The binder covers a sheet of strands on a SnoaL-like domain-containing protein from Actinomycetota, a surface where leucine, valine and alanine lie among polar residues and neighbouring loops. The binder itself is a 66-residue minibinder with two helices. All structures and changes in binding here are computed, not measured.

Target sequence: MTEYEKALRPEDITRLFVERSNAGDAAGVAALYEEDAVLAYPPGRRTVGREAIRALWEKVLANAPTFRPETPLPTLISGDLALTSTPPSDGAGARAQVARRQPDGSWLRVLDQPEFVTPTD

Starting binder: SDDDAEDAAALAKIDAIEEEFEEAMEEEFEYYRERKPPEEVEELERNHRRARKAVREVFRFFRRAV

Computed backbone of the complex, before any changes:
């Protein structure tokens, strides 16, 4: 089974998310989330838990979308929590997440709001 | 209903994470305030207030997602 690169910094999660989404790897995307993470997607709903996030992303990736690399805003870290975000871009609103430091020093998402300003679709 | 119960559980988790984040921010702020030279304290306080505001705004959006 594939060994996934661990996110050593909170902002690495954003890069890995794009890379794994473009590779069509829903399991690898889900592996960026804690087991009980909350993802505010699709619009109007919350998807709770790594397994539900994987199933959701399998559907999202079935259309083979292309995700662009993003330049995140500076990360706010305090204790074992980090707030990461990405600015609005053409056709997409800002995105924000909270990540938590794991016992092994890597980071996973616990909260994710991928489109909280203006959804394009 | 089941949908209401699931939503309440998610909102409780969001609230708990915000509390944890804000407590960590306050502890870090107090740690540095006690150790920084006086001339750096004003900027530390401004940055702390900005960071707290940013966290509150983002967590407001986390609650609005549904």
């Amino acid at each position: 089974m594939t060994e996934y690169e661990k996110a050593l910094r909170p902002e690495d999660i954003t890069r890995l998310f794009v890379e794994r989404s473009n590779a069509g790897d829903a399991a690898g995307v889900a592996a960026l989330y804690e087991e009980d993470a909350v993802l505010a997607y699709p619009p109007g709903r919350r998807t709770v838990g790594r397994e539900a996030i994987r199933a959701l992303w399998e559907k999202v990736l079935a259309n083979a979308p292309t995700f662009r690399p993003e330049t995140p805003l500076p990360t706010l870290i305090s204790g074992d929590l980090a707030l990461t975000s990405t600015p609005p871009s053409d056709g997409a609103g800002a995105r924000a997440q909270v990540a938590r430091r794991q016992p092994d020093g890597s980071w996973l998402r616990v909260l994710d709001q991928p489109e909280f300003v203006t959804p394009t679709d | 209903s089941d949908d209401d119960a699931e939503d309440a559980a998610a909102l409780a988790k969001i609230d708990a994470i915000e509390e944890e984040f804000e407590e960590a921010m306050e502890e870090e702020f107090e740690y540095y305030r006690e150790r920084k030279p006086p001339e750096e304290v004003e900027e530390l306080e401004r940055n702390h207030r900005r960071a707290r505001k940013a966290v509150r705004e983002v967590f407001r959006f986390f609650r609005r997602a549904v």

Each trial mutates the binder, building on the best design so far and being compared with it.

## Trial 1: Met25Asn+Phe62Gln

Q: Met25 makes a backbone hydrogen bond to target Ser78, and Phe62 rests against target Ala96, Gln97, Val98, Leu111 and Gln113. Gain, loss or no change from Met25Asn+Phe62Gln?

A: A large predicted loss. No reliable binding position emerges. Polar glutamine probably suits the largely nonpolar patch poorly, though either mutation could be responsible.

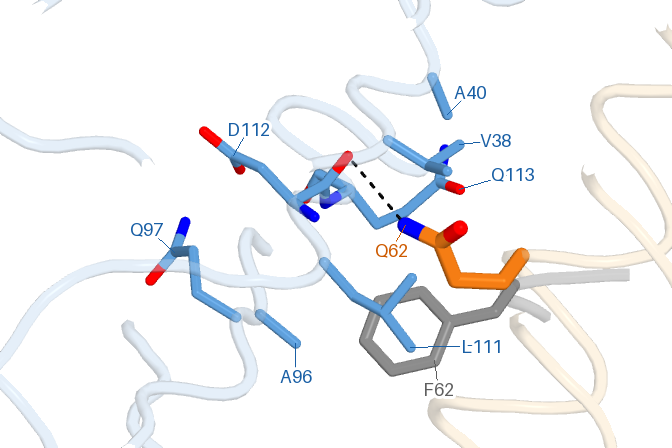
Phe62Gln, with the old side chain gray, the new one orange, and target residues including Ala96, Leu111 and Gln113 blue. Only one of the repeated predictions is pictured each time, with dashes for its possible hydrogen bonds; the text goes by what most predictions agree on, which may be fewer bonds.

## Trial 2: Ala65Asn

Q: Ala65, ending the second helix, touches target Ala40. Does Ala65Asn improve binding, or is it a liability?

A: Neither; it is predicted to be neutral and is not kept. Asparagine only grazes target Gly44, apparently adding little.

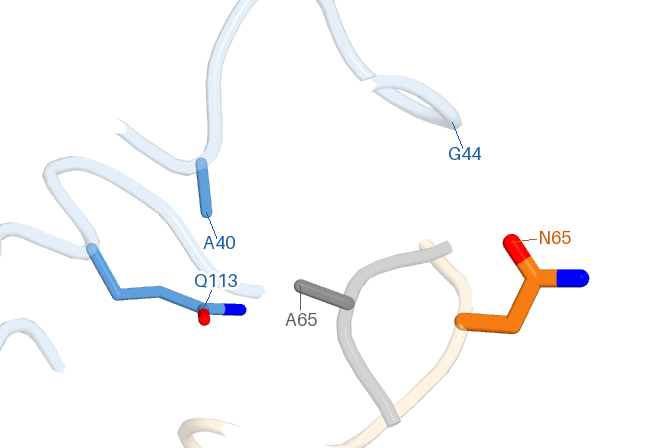
Ala65Asn beside target Ala40, Gly44 and Gln113.

## Trial 3: Ile17Asn+Phe62Ile

Q: Ile17, in the first helix, lies against target Val110 and Leu111, while Phe62 covers the patch around target Val98. Should Ile17Asn+Phe62Ile bind worse than the best design so far?

A: Yes, far worse in the prediction, with no convincing placement. Making one hydrophobic contact polar while reshaping another may undermine both helices' hold.

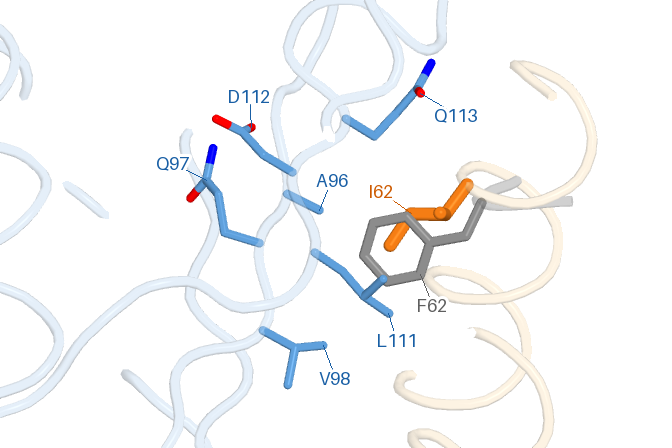
Phe62Ile, laid onto the earlier design's pose, with target Ala96, Val98 and Leu111.

## Trial 4: Phe62Tyr

Q: Phe62 sets its ring against target Ala96, Val98 and Leu111. Would you call Phe62Tyr a gain or a loss?

A: Seemingly a loss, and a large one in predicted binding. The binder no longer docks convincingly. Tyrosine adds only a hydroxyl, so the site probably lacks room or a hydrogen-bonding partner for it.

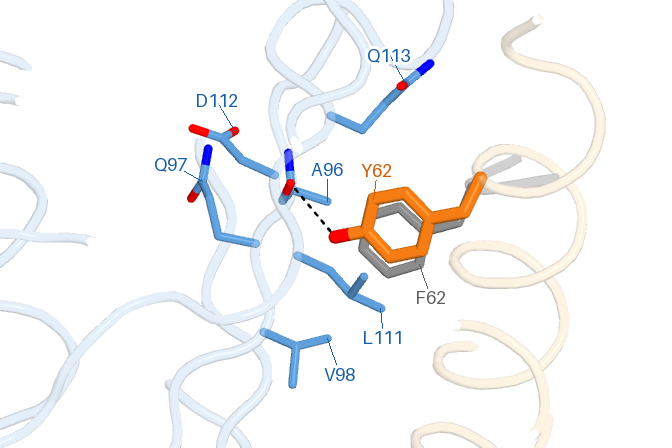
Phe62Tyr among target Ala96, Val98, Leu111 and Gln113.

## Trial 5: Leu11Phe+Glu28Arg+Phe62Tyr

Q: Leu11 leans on target Arg46, Glu28 hydrogen-bonds to target Ser78, and Phe62 occupies its nonpolar patch. Which way does affinity move with Leu11Phe+Glu28Arg+Phe62Tyr?

A: Steeply downward, as modelled, leaving no trustworthy complex. The tyrosine alone can account for this, and the other mutations fail to rescue it.

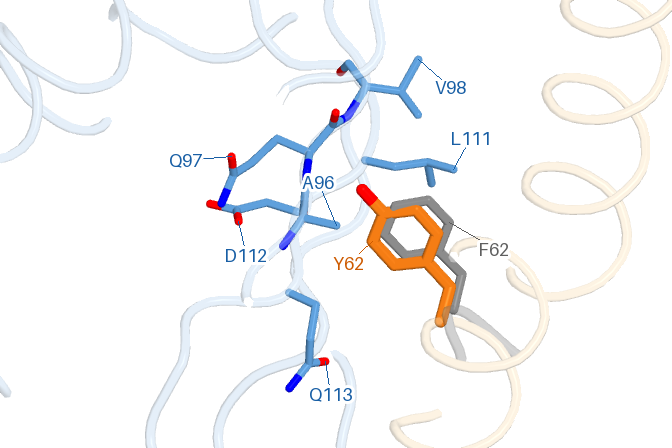
Phe62Tyr with target Gln97, Val98, Leu111 and Asp112.

## Trial 6: Ala54Leu

Q: Ala54, in the second helix, has no lasting contact with the target. Gain, loss or no change from Ala54Leu?

A: A predicted gain, and the mutation is carried forward. Leucine reaches target Leu83, probably extending the hydrophobic interface across a gap that alanine cannot span.

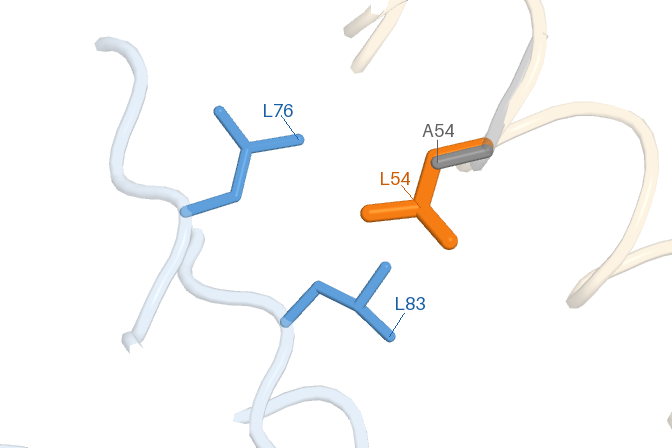
Ala54Leu beside target Leu76 and Leu83.

## Trial 7: Glu20Arg

Q: Glu20, in the first helix, touches target Leu81 and forms a salt bridge with target Arg100. Does Glu20Arg improve binding, or is it a liability?

A: It's a predicted liability. Arginine keeps the Leu81 contact and pairs with target Asp80, but sits close to the positive Arg100. Turning that attraction into repulsion likely outweighs the new pairing.

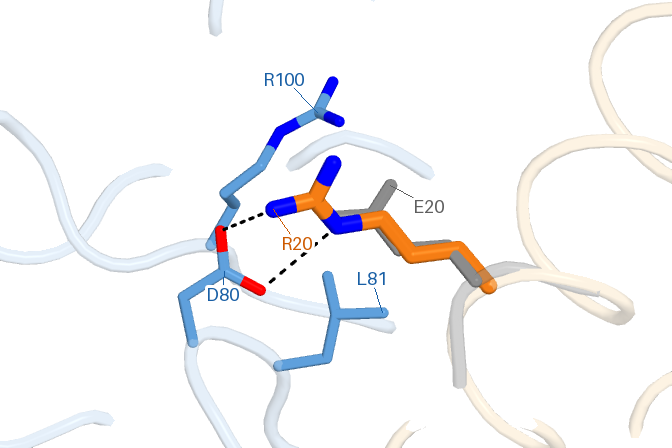
Glu20Arg with target Asp80, Leu81 and Arg100.

## Trial 8: Glu20Ile+Val66Gln

Q: Glu20 pairs with target Arg100, and the terminal Val66 lies along target Gly44, Arg45 and Arg46. Should we expect Glu20Ile+Val66Gln to bind worse?

A: Yes, predicted binding is far worse. Isoleucine still touches target Leu81 but forms no salt bridge, glutamine shifts to target Pro43 and Gln113, and binder Lys13 comes near Arg100. Poorer charge pairing and the displaced tail may both contribute.

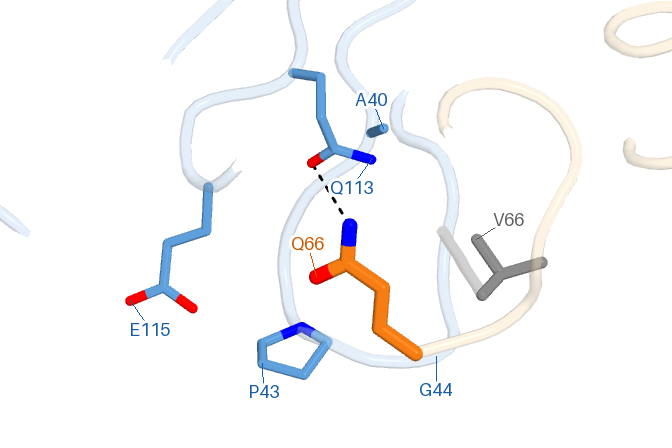
Val66Gln, with the old binder laid onto the new pose, near target Pro43, Gly44 and Gln113.

## Trial 9: Asp7Ala+Ala24Gly

Q: In the first helix, Asp7 forms a salt bridge with target Arg46, while Ala24 touches target Ser78 and makes a backbone hydrogen bond to it. Is Asp7Ala+Ala24Gly a gain or a loss, in your view?

A: A gain in the prediction, so both mutations stay. The new residues only brush those partners, but binder Asp3 and Glu6 now pair with Arg46. That may compensate, although other contacts disappear, including binder Glu28 with Ser78 and binder Leu54 with target Leu83. The contacts do not fully explain the gain.

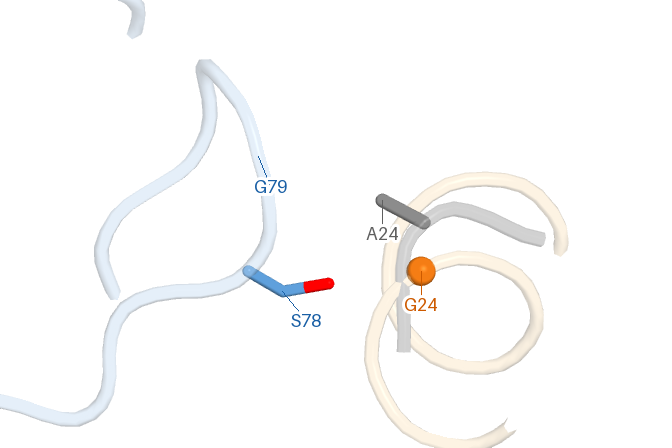
Ala24Gly beside target Ser78 and Gly79.

## Trial 10: Ile14Val+Leu54Asp+Val66Ile

Q: Ile14 touches target Leu111, Leu54 now meets target Leu76, and Val66 rests on target Ala40 and Arg46. Which way does affinity move with Ile14Val+Leu54Asp+Val66Ile?

A: Predicted affinity stays about level, and the mutations are set aside. The conservative swaps at 14 and 66 preserve their packing, while Asp54 loses touch with the target. Leucine's contact may matter less in this arrangement.

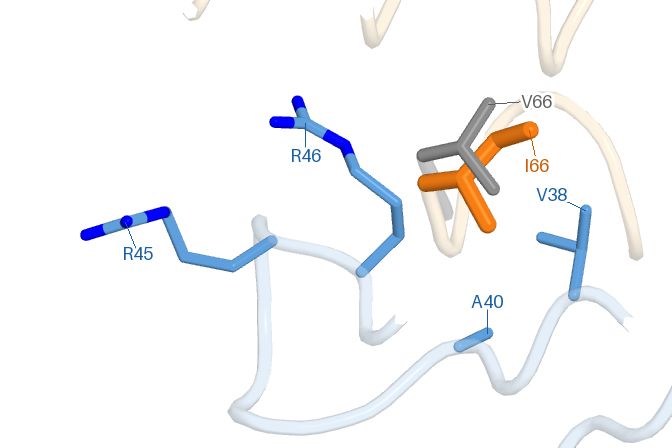
Val66Ile with target Val38, Ala40, Arg45 and Arg46.

## Trial 11: Lys13Phe+Val58Ala

Q: Lys13 holds target Asp36 through a salt bridge and a hydrogen bond to its backbone, and Val58 touches target Leu83. Gain, loss or no change from Lys13Phe+Val58Ala?

A: A large computed loss, with no dependable docking. Phenylalanine cannot replace lysine's polar bonds, and alanine offers less packing surface, but this trial cannot separate the effects.

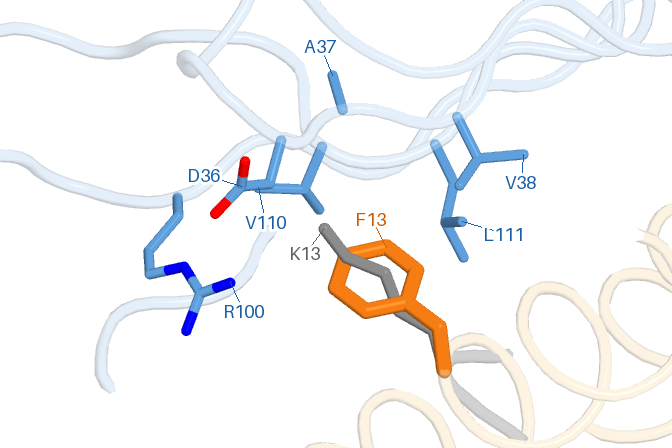
Lys13Phe near target Asp36, Val38 and Arg100.

## Trial 12: Ala10Met+Ile17Gln+Phe62Asn

Q: Ala10 touches target Val38, while Ile17 and Phe62 both meet target Leu111 and its neighbours. Does Ala10Met+Ile17Gln+Phe62Asn improve binding, or is it a liability?

A: It's a severe predicted liability, and the binder's placement becomes uncertain. Burying polar amides against hydrophobic residues is probably costly, and methionine's part is unknown.

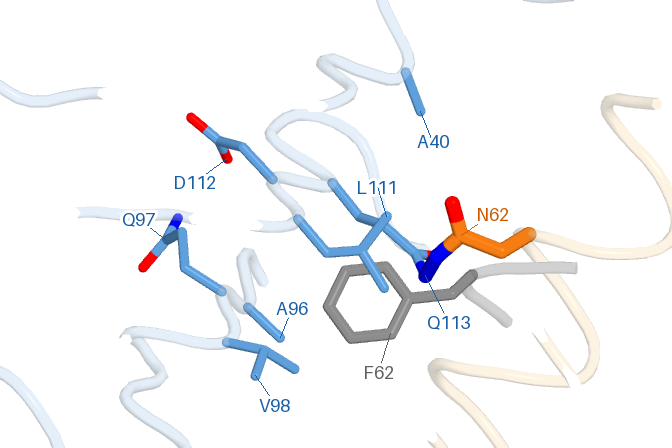
Phe62Asn among target Ala96, Val98, Leu111 and Gln113.

## Trial 13: Glu57Phe+Phe61Gly+Ala65Ser

Q: Along the second helix, Glu57 has no stable target partner, Phe61 now just grazes target Gln113, and Ala65 rests against that same glutamine. Should Glu57Phe+Phe61Gly+Ala65Ser bind worse than the best design so far?

A: No, it is predicted to bind better, and all three mutations are kept. Phe57 lies against target Phe116 and Pro119, Ser65 hydrogen-bonds to Gln113, and Gly61 makes only glancing contact. Binder Val58 also reaches target Ala96. Aromatic packing on the loop is a plausible contributor, but no mutation is tested alone.

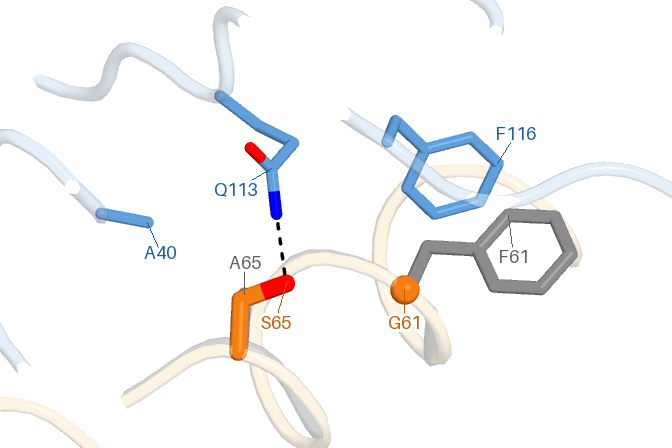
Ala65Ser+Phe61Gly with target Ala40, Gln113 and Phe116.

## Trial 14: Gly24His+Val58Phe

Q: Gly24 scarcely meets target Ser78, and Val58 sits on target Leu83 and Ala96. Would you judge Gly24His+Val58Phe a gain or a loss?

A: Seemingly neither; a predicted wash, and not kept. Histidine contacts the target from Ser78 to Leu81, and phenylalanine extends to target Gln97, Val98 and Leu111. However, binder Ile14 leaves Leu111 and binder Phe21 leaves target Leu76, so the added bulk may simply trade contacts.

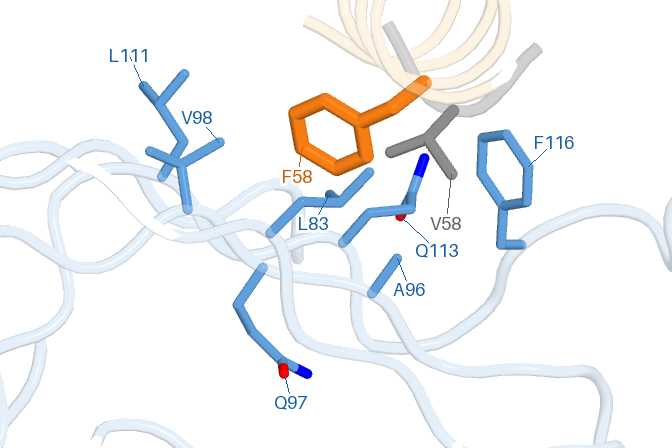
Val58Phe among target Leu83, Ala96, Val98 and Leu111.

## Trial 15: Val58Thr+Phe62Leu

Q: Val58 touches target Leu83 and Ala96, while Phe62 spans target Ala96 to Val98 and Leu111 to Gln113. Which way does affinity move with Val58Thr+Phe62Leu?

A: Hardly anywhere, as computed, so the best design so far stands. Threonine retains Leu83, and leucine meets Leu111 and Gln113, with a backbone hydrogen bond to the latter. Leucine's hydrophobic side chain apparently suffices here, despite covering less surface.

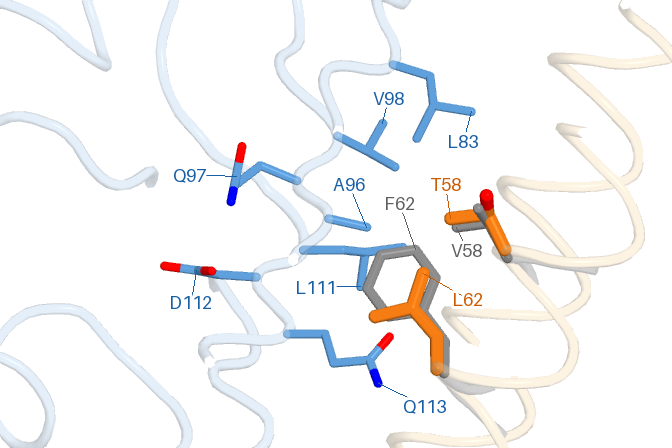
Phe62Leu+Val58Thr with target Leu83, Ala96, Leu111 and Gln113.

## Trial 16: Val58Ala

Q: Val58 still rests on target Leu83 and Ala96. Gain, loss or no change from Val58Ala alone?

A: Essentially no predicted change, and valine stays. Alanine keeps the Leu83 contact, which seems enough. This points toward Lys13Phe as the problem in trial 11, although the surrounding design has since changed.

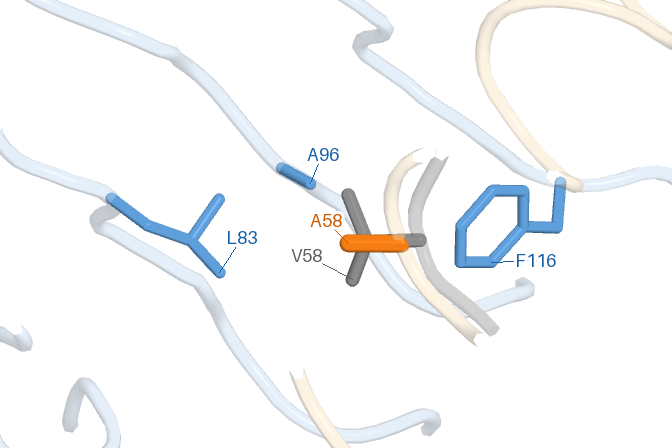
Val58Ala beside target Leu83, Ala96 and Phe116.

## Trial 17: Ile14Phe+Met25Asn

Q: Ile14 lies against target Leu111, and Met25 makes a backbone hydrogen bond to target Ser78. Does Ile14Phe+Met25Asn improve binding, or is it a liability?

A: It's a liability in the prediction. Asparagine preserves the bond, and phenylalanine touches target Val38 as well as Leu111. Binder Ala10 loses Val38 and binder Phe62 loses target Gln97, which suggests crowding by the ring, though asparagine could also weaken the helix.

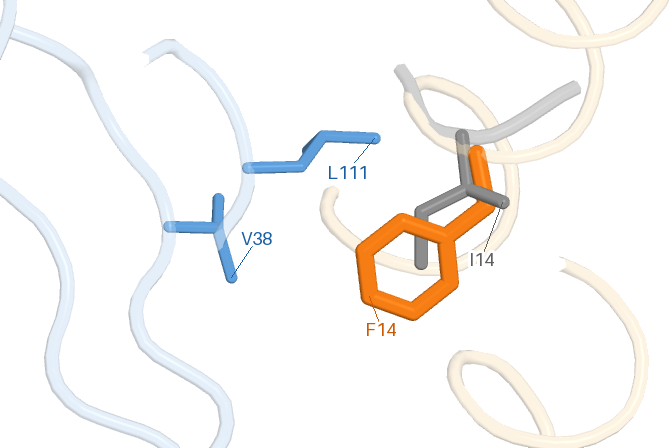
Ile14Phe with target Val38 and Leu111.

## Trial 18: Glu20Arg

Q: Glu20 now touches target Leu81 without a salt bridge to target Arg100. Should Glu20Arg bind worse in this setting?

A: No, predicted binding is about the same, and glutamate stays. Arginine again touches Leu81, pairs with target Asp80 and approaches Arg100. Unlike in trial 7, there is no bridge to break, which probably explains the milder result.

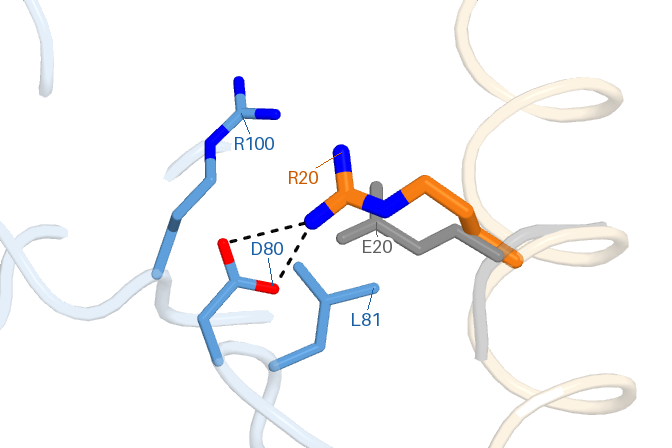
Glu20Arg beside target Asp80, Leu81 and Arg100.

## What this target wants

The best design overall comes from trial 13. It carries Asp7Ala+Ala24Gly+Ala54Leu+Glu57Phe+Phe61Gly+Ala65Ser and is predicted to bind far better than the start, with a confidently modelled interface.

Final binder: SDDDAEAAAALAKIDAIEEEFEEGMEEEFEYYRERKPPEEVEELERNHRRARKLVRFVFRGFRRSV

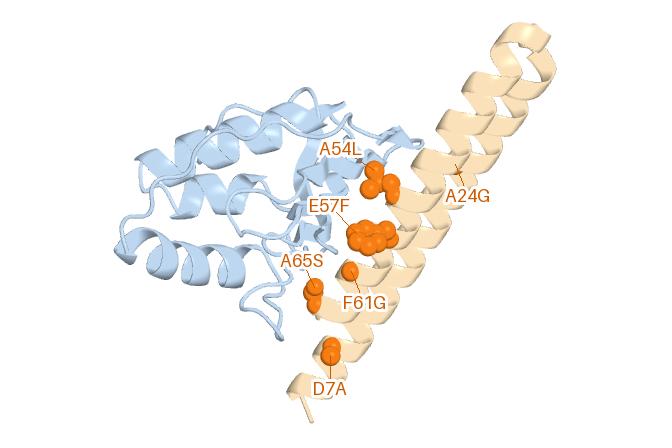
The final complex, with the target pale blue, the binder pale orange and side chains that differ from the start as orange spheres.

The predictions favor a hydrophobic centre, with binder Ile14, Ile17, Phe21, Phe59 and Phe62 covering the target strands around Leu81, Leu83, Val98 and Leu111. Position 62 suits phenylalanine, and leucine is tolerated alongside Val58Thr. The case for Phe21 and Phe59 rests on contacts alone, while position 58 accepts varied side chains.

Around that centre, the predictions favor extending the interface. Leucine at 54 helps when introduced, though it later seems dispensable, and phenylalanine at 57 helps as a set with Gly61 and Ser65. They also favor complementary charges, with binder Asp3 and Glu6 facing target Arg46, and binder Lys13 facing target Asp36.

The clearest things to avoid are tyrosine at 62 and reversing the charge at 20 while it pairs with target Arg100. Combined mutations also argue against polar amides at 17 and 62 and aromatic rings at 13 and 14. Extra bulk that displaces existing contacts brings no predicted benefit.